# Reshaping a minibinder for a DUF7793 protein

The target is a DUF7793 domain-containing protein from Chitinophagaceae.

Target sequence: MELDTPYLHLRIKDNLLVGTYPGNLHIDLDIAHAIVRTRLSFTGGRNMPSIIMSQGVVSMDKPAREYLASEEGTLGLSASAIVVSSPFSRFLGNFFLRVNKPRKMPVKIFTDRLRAEEWLQQFIQQD

Starting binder sequence: LKELIKALREKMKKSSPIQKSQIKELIEAFEKIAKKYGEDEYDDEYKKFAKFVKSGQDLSNLSIILSFAN

All structures and binding effects described here are computed predictions, not experimental measurements.

## Helix 3 and the loop that follows

Variant 1 makes the binder swaps Y37M, F49D and L59F, and predicted affinity falls sharply. In the starting binder, F49 on helix 3 nestles among target F88, F91, L92 and F95. The variant cannot be placed reliably on the target, but burying a charged aspartate in that oily patch is a likely cause. The starting design remains the running best.

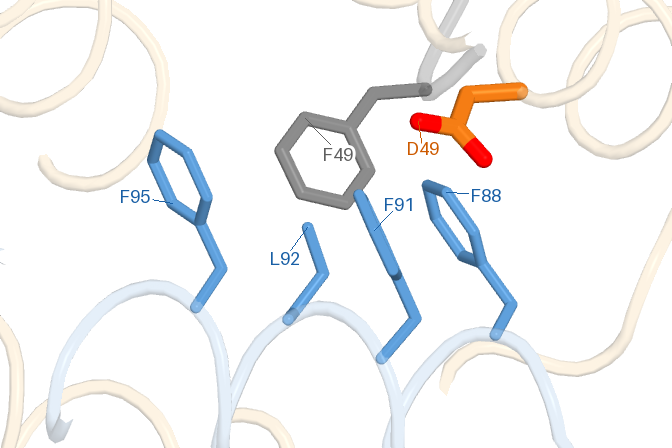
F49D beside target F88, F91, L92 and F95, with the old side chain gray, the new one orange and target residues blue. Throughout, dashed lines are the polar contacts of just the one model drawn; the text counts only contacts that most of the models share.

Variant 2 carries D58I, L59F and N70P, all in loops, and predicted affinity is essentially unchanged. Position 58 hydrogen-bonds to target S86 through its backbone, which isoleucine can also do. Phenylalanine at 59 meets target F88 as leucine does, and P70 rests against target N100. None is kept.

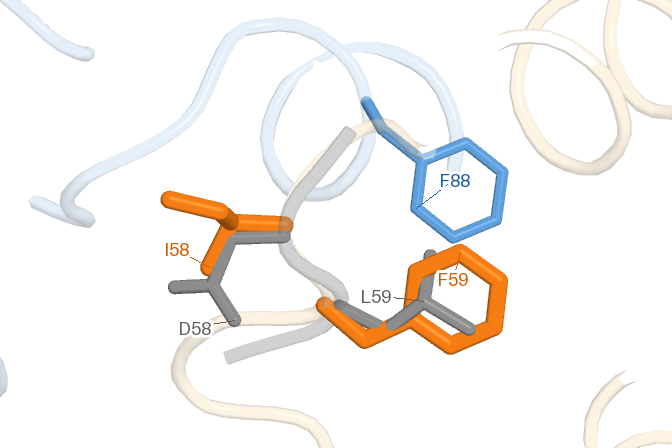
L59F and D58I with target F88.

## Helix 4 and its neighbors

With I33L, I64K and L66I in variant 3, predicted affinity decreases. Position 33 on helix 2 loses target F96, and position 66 draws away from target R65. Lysine at 64 leaves target S54 and V57 for I82. Looser nonpolar packing may account for the decline.

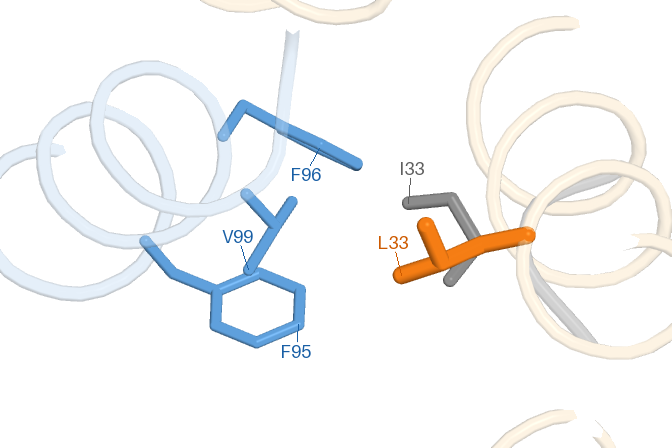
I33L with target F95, F96 and V99.

Variant 4, with S63E, L66D and F68Y, is expected to reduce affinity. All three positions keep their partners, while E63 gains target V57 and binder I64 loses it. The contacts explain little, though the two new carboxylates may be costly to shield from water.

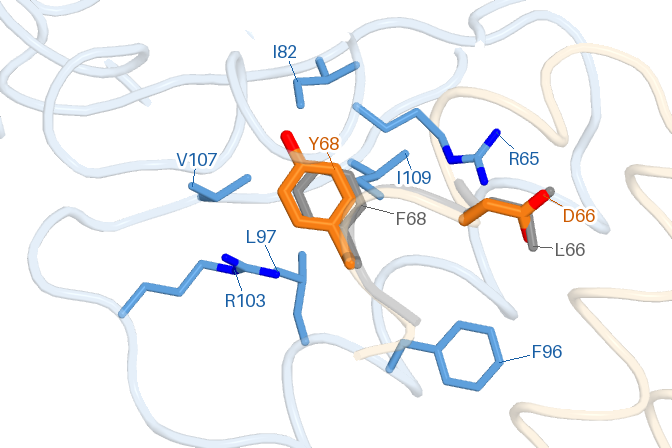
F68Y and L66D with target R65, I82, L97, R103, V107 and I109.

Variant 5 combines E45D, S63G and I65G, and predicted affinity holds about level. The shorter D45 keeps the salt bridge to target R98. G63 gives up target S59 and M60, and G65 only grazes target S89, L92, G93 and F96. New hydrogen bonds from binder N61 to target V57 and S89 may compensate. The running best stands.

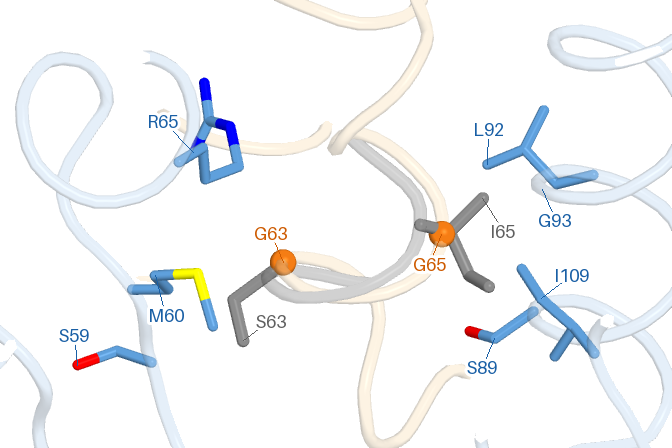
I65G and S63G with target S59, M60, R65, S89, L92 and G93.

## The target's phenylalanine-rich helix

Variant 6 pairs F49Q with S63L, and predicted affinity falls steeply. No dependable bound structure emerges, so the new contacts are unknown. Glutamine is polar but uncharged, which suggests, together with variant 1, that the patch around target F88 and L92 needs a hydrophobic partner at 49.

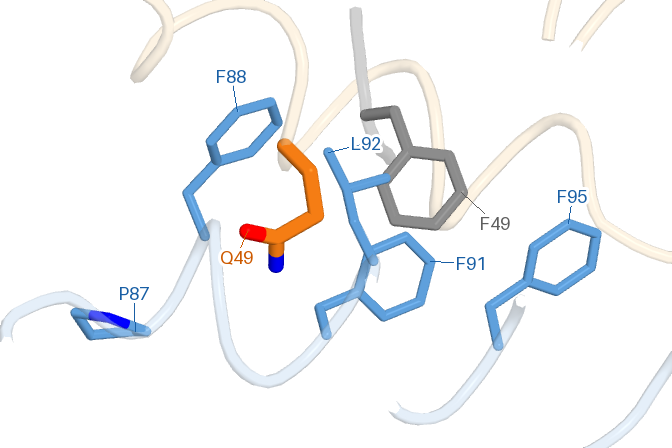
F49Q with target P87, F88, F91, L92 and F95.

Variant 7 pairs F49L with I65V, and predicted affinity rises. L49 keeps target F88, F91 and L92 but releases F95, which binder Y46 now contacts. V65 retains the isoleucine's partners, and binder L26 gains target F88. Smaller hydrophobic side chains may let the helices settle more snugly. Both swaps enter the running best.

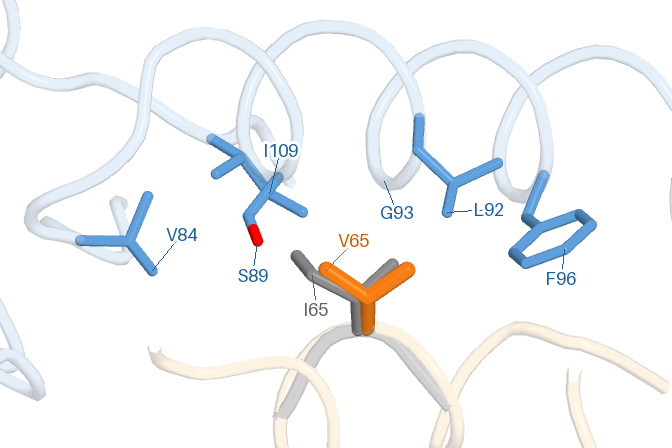
I65V with target S89, L92, G93 and F96.

## The binder's C-terminal segment

In variant 8, K32R, Q57E and F68Y leave predicted affinity much the same. Position 32 makes no lasting contact either way, and E57 leans on target P87. Y68 keeps the phenylalanine's contacts with target I82, L97, R103, V107 and I109, so the added hydroxyl seems tolerated. The swaps are not carried forward.

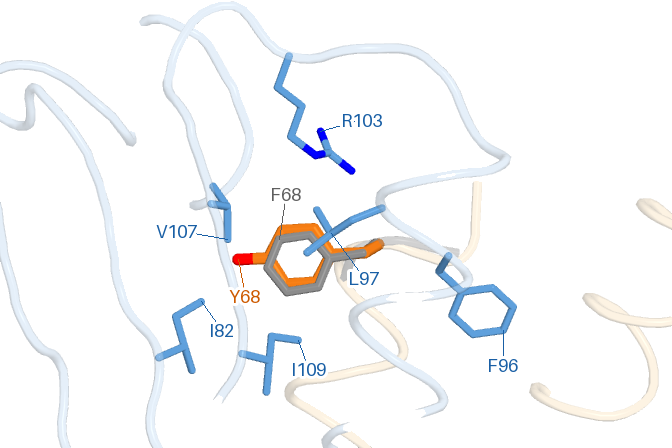
F68Y with target I82, L97, R103, V107 and I109.

Variant 9, with E45D, F68Y and A69S, is expected to enhance affinity. D45 loses target F91 but still pairs with R98, and Y68 loses target I109. S69 keeps alanine's contact with target F96 and its backbone bond to N100, while binder S63 gains a hydrogen bond to the target M60 backbone. The contacts do not clearly explain the gain, and no variant isolates A69S. All three swaps join the running best.

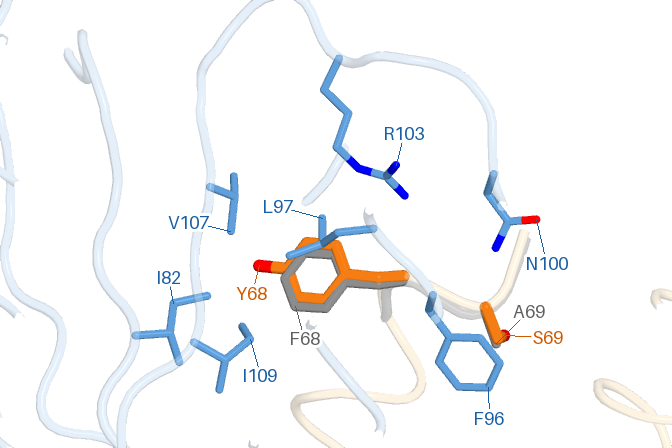
F68Y and A69S with target F96, L97, N100, R103 and V107.

Variant 10 introduces Y37E, N61I and I64R, and predicted affinity decreases greatly. Binder N61, just before helix 4, hydrogen-bonds to the backbone of target S54, Q55, V57 and S85. Isoleucine lacks the side-chain amide, and those bonds vanish. R64 leaves target S54 and V57 for I82, like the earlier lysine, while position 37 stays peripheral. The changes at 61 and 64 probably both contribute.

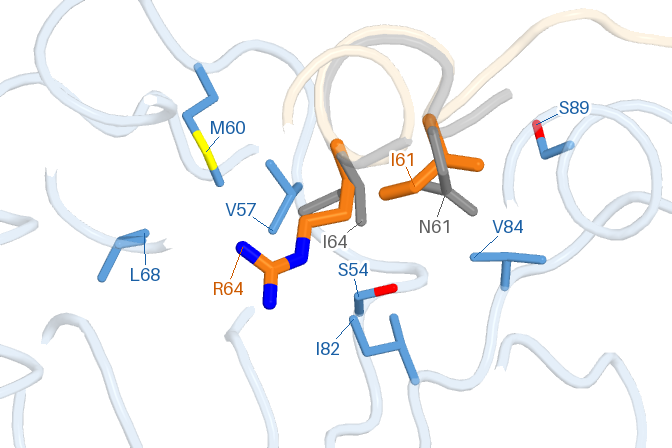
N61I and I64R with target S54, V57, I82 and V84.

With Y68F and S69I in variant 11, predicted affinity falls sharply. F68 trades target R103 for I109. I69 still touches target F96 but loses the backbone bond to N100. Since phenylalanine at 68 is tolerated in earlier designs, the branched isoleucine is the likelier culprit, perhaps by displacing the tail.

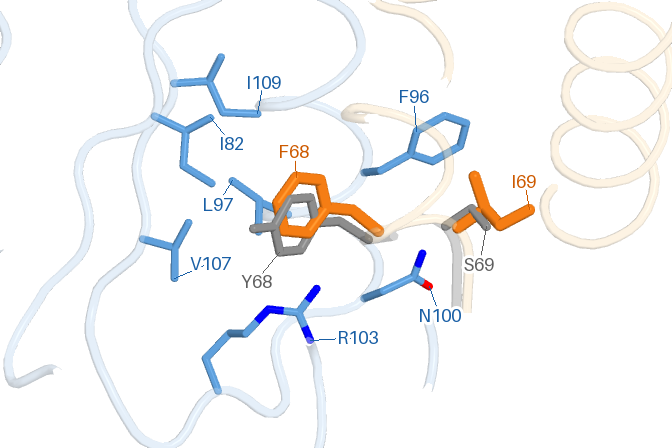
Y68F and S69I with target F96, N100, R103 and I109.

## Across helices 2, 3 and 4

Variant 12 brings L26G, F52W and L59M, and is expected to reduce affinity. Glycine removes the helix 2 side chain that touches target F88, L92 and F96, and may also loosen the helix. The bulkier W52 loses target F91, while M59 keeps target F88. Lost hydrophobic contact is a plausible cause.

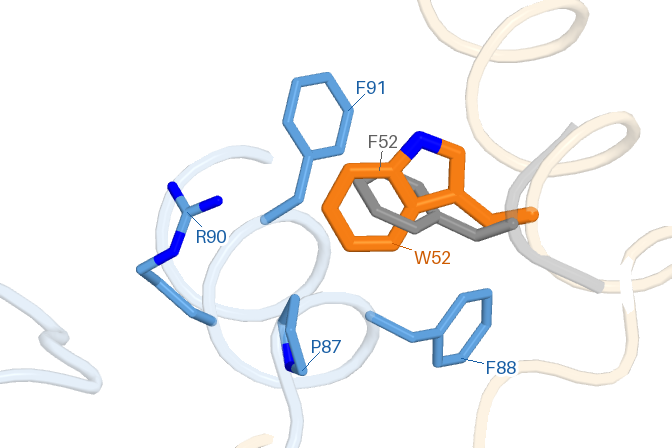
F52W with target P87, F88, R90 and F91.

After Q22R, F52Y and L59V in variant 13, predicted affinity decreases. Q22 hydrogen-bonds to the target V58 backbone, whereas arginine forfeits that bond and brings a positive charge near target R65. Y52 and V59 keep their partners, so suspicion falls on position 22, although binder S60 and N61 also lose hydrogen bonds.

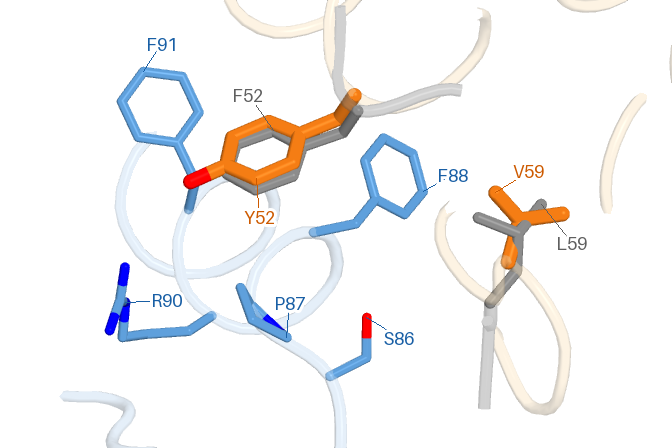
F52Y and L59V with target P87, F88 and F91.

Variant 14 contains A29L, L49V and Q57F, and predicted affinity falls by a wide margin. L29 stays on target F96 and F57 meets target F88, but V49 no longer reaches target L92. Binder Q22, Y46 and V53 lose contacts too. Valine may be too short here, or the two larger residues may shift the fit.

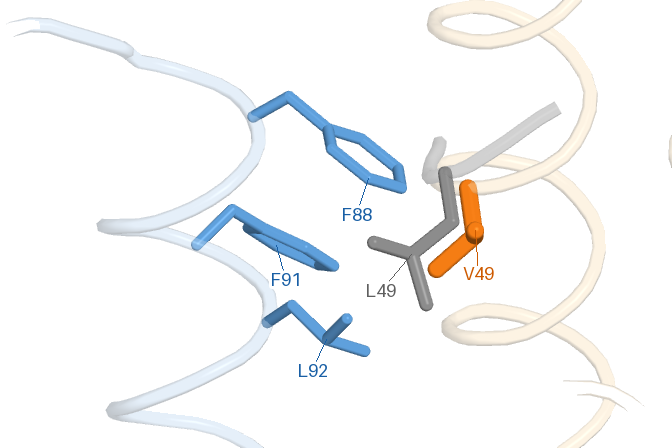
L49V with target F88, F91 and L92.

Variant 15 contains F30L, F52M and I64V, and predicted affinity increases. Flexible M52 keeps target P87, F88 and F91, and compact V64 keeps target S54 and V57. L30 gives up target L92 and F96 and only brushes F95. The contacts alone do not explain the gain, though reduced crowding might. This becomes the running best.

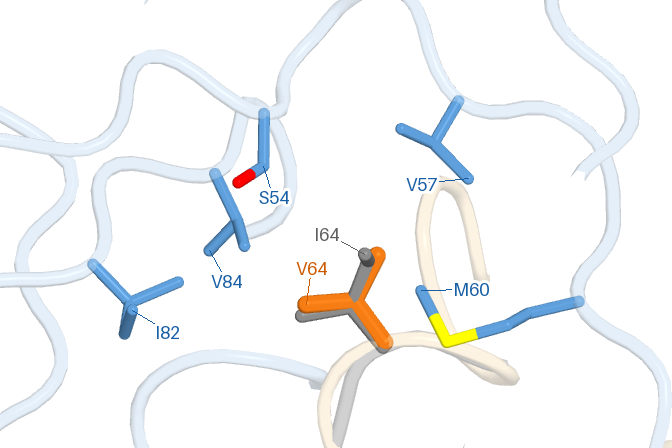
I64V with target S54, V57, M60, I82 and V84.

Variant 16, with E25D, S67A and S69Q, is expected to enhance affinity. D25 keeps the salt bridge to target R65 and adds one to target K62. A67 still lies against target R65, and Q69 preserves the contacts with target F96 and N100. Better charge pairing and alanine's preference for helices may both help. All three swaps are kept.

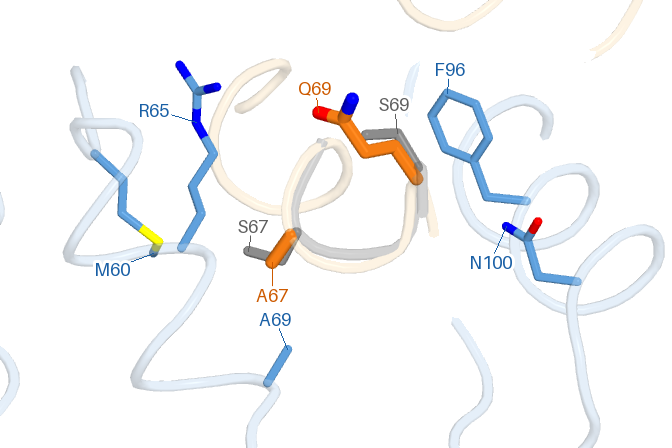
S69Q and S67A with target R65, F96 and N100.

## The whole interface

Variant 16 is the overall best, with a confidently modelled interface and predicted affinity far above the start. Relative to the starting binder, it carries E25D, F30L, E45D, F49L, F52M, I64V, I65V, S67A, F68Y and A69Q.

Final binder sequence: LKELIKALREKMKKSSPIQKSQIKDLIEALEKIAKKYGEDEYDDDYKKLAKMVKSGQDLSNLSVVLAYQN

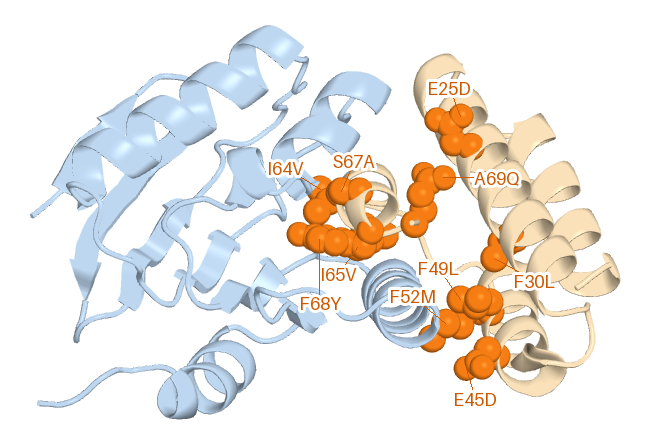
The final complex, with the target pale blue, the binder pale orange and side chains that differ from the start as orange spheres.

The predictions favor medium-sized hydrophobic side chains against target F88, F91 and L92, supplied by binder L26, L49 and M52. On helix 4, they favor compact valines at 64 and 65 and an aromatic ring at 68. Around this core, they favor the amides of binder Q22 and N61 for bonding to the target backbone, an acid at 25 facing target K62 and R65, and another at 45 facing target R98. Position 69 does best with a residue that preserves its backbone bond to target N100.

Because the swaps come in groups, the cautions are inferences. Predicted affinity is lower in binders with a polar residue or valine at 49, glycine at 26, a positive charge at 22 or 64, or isoleucine at 61 or 69, so these are the choices to avoid.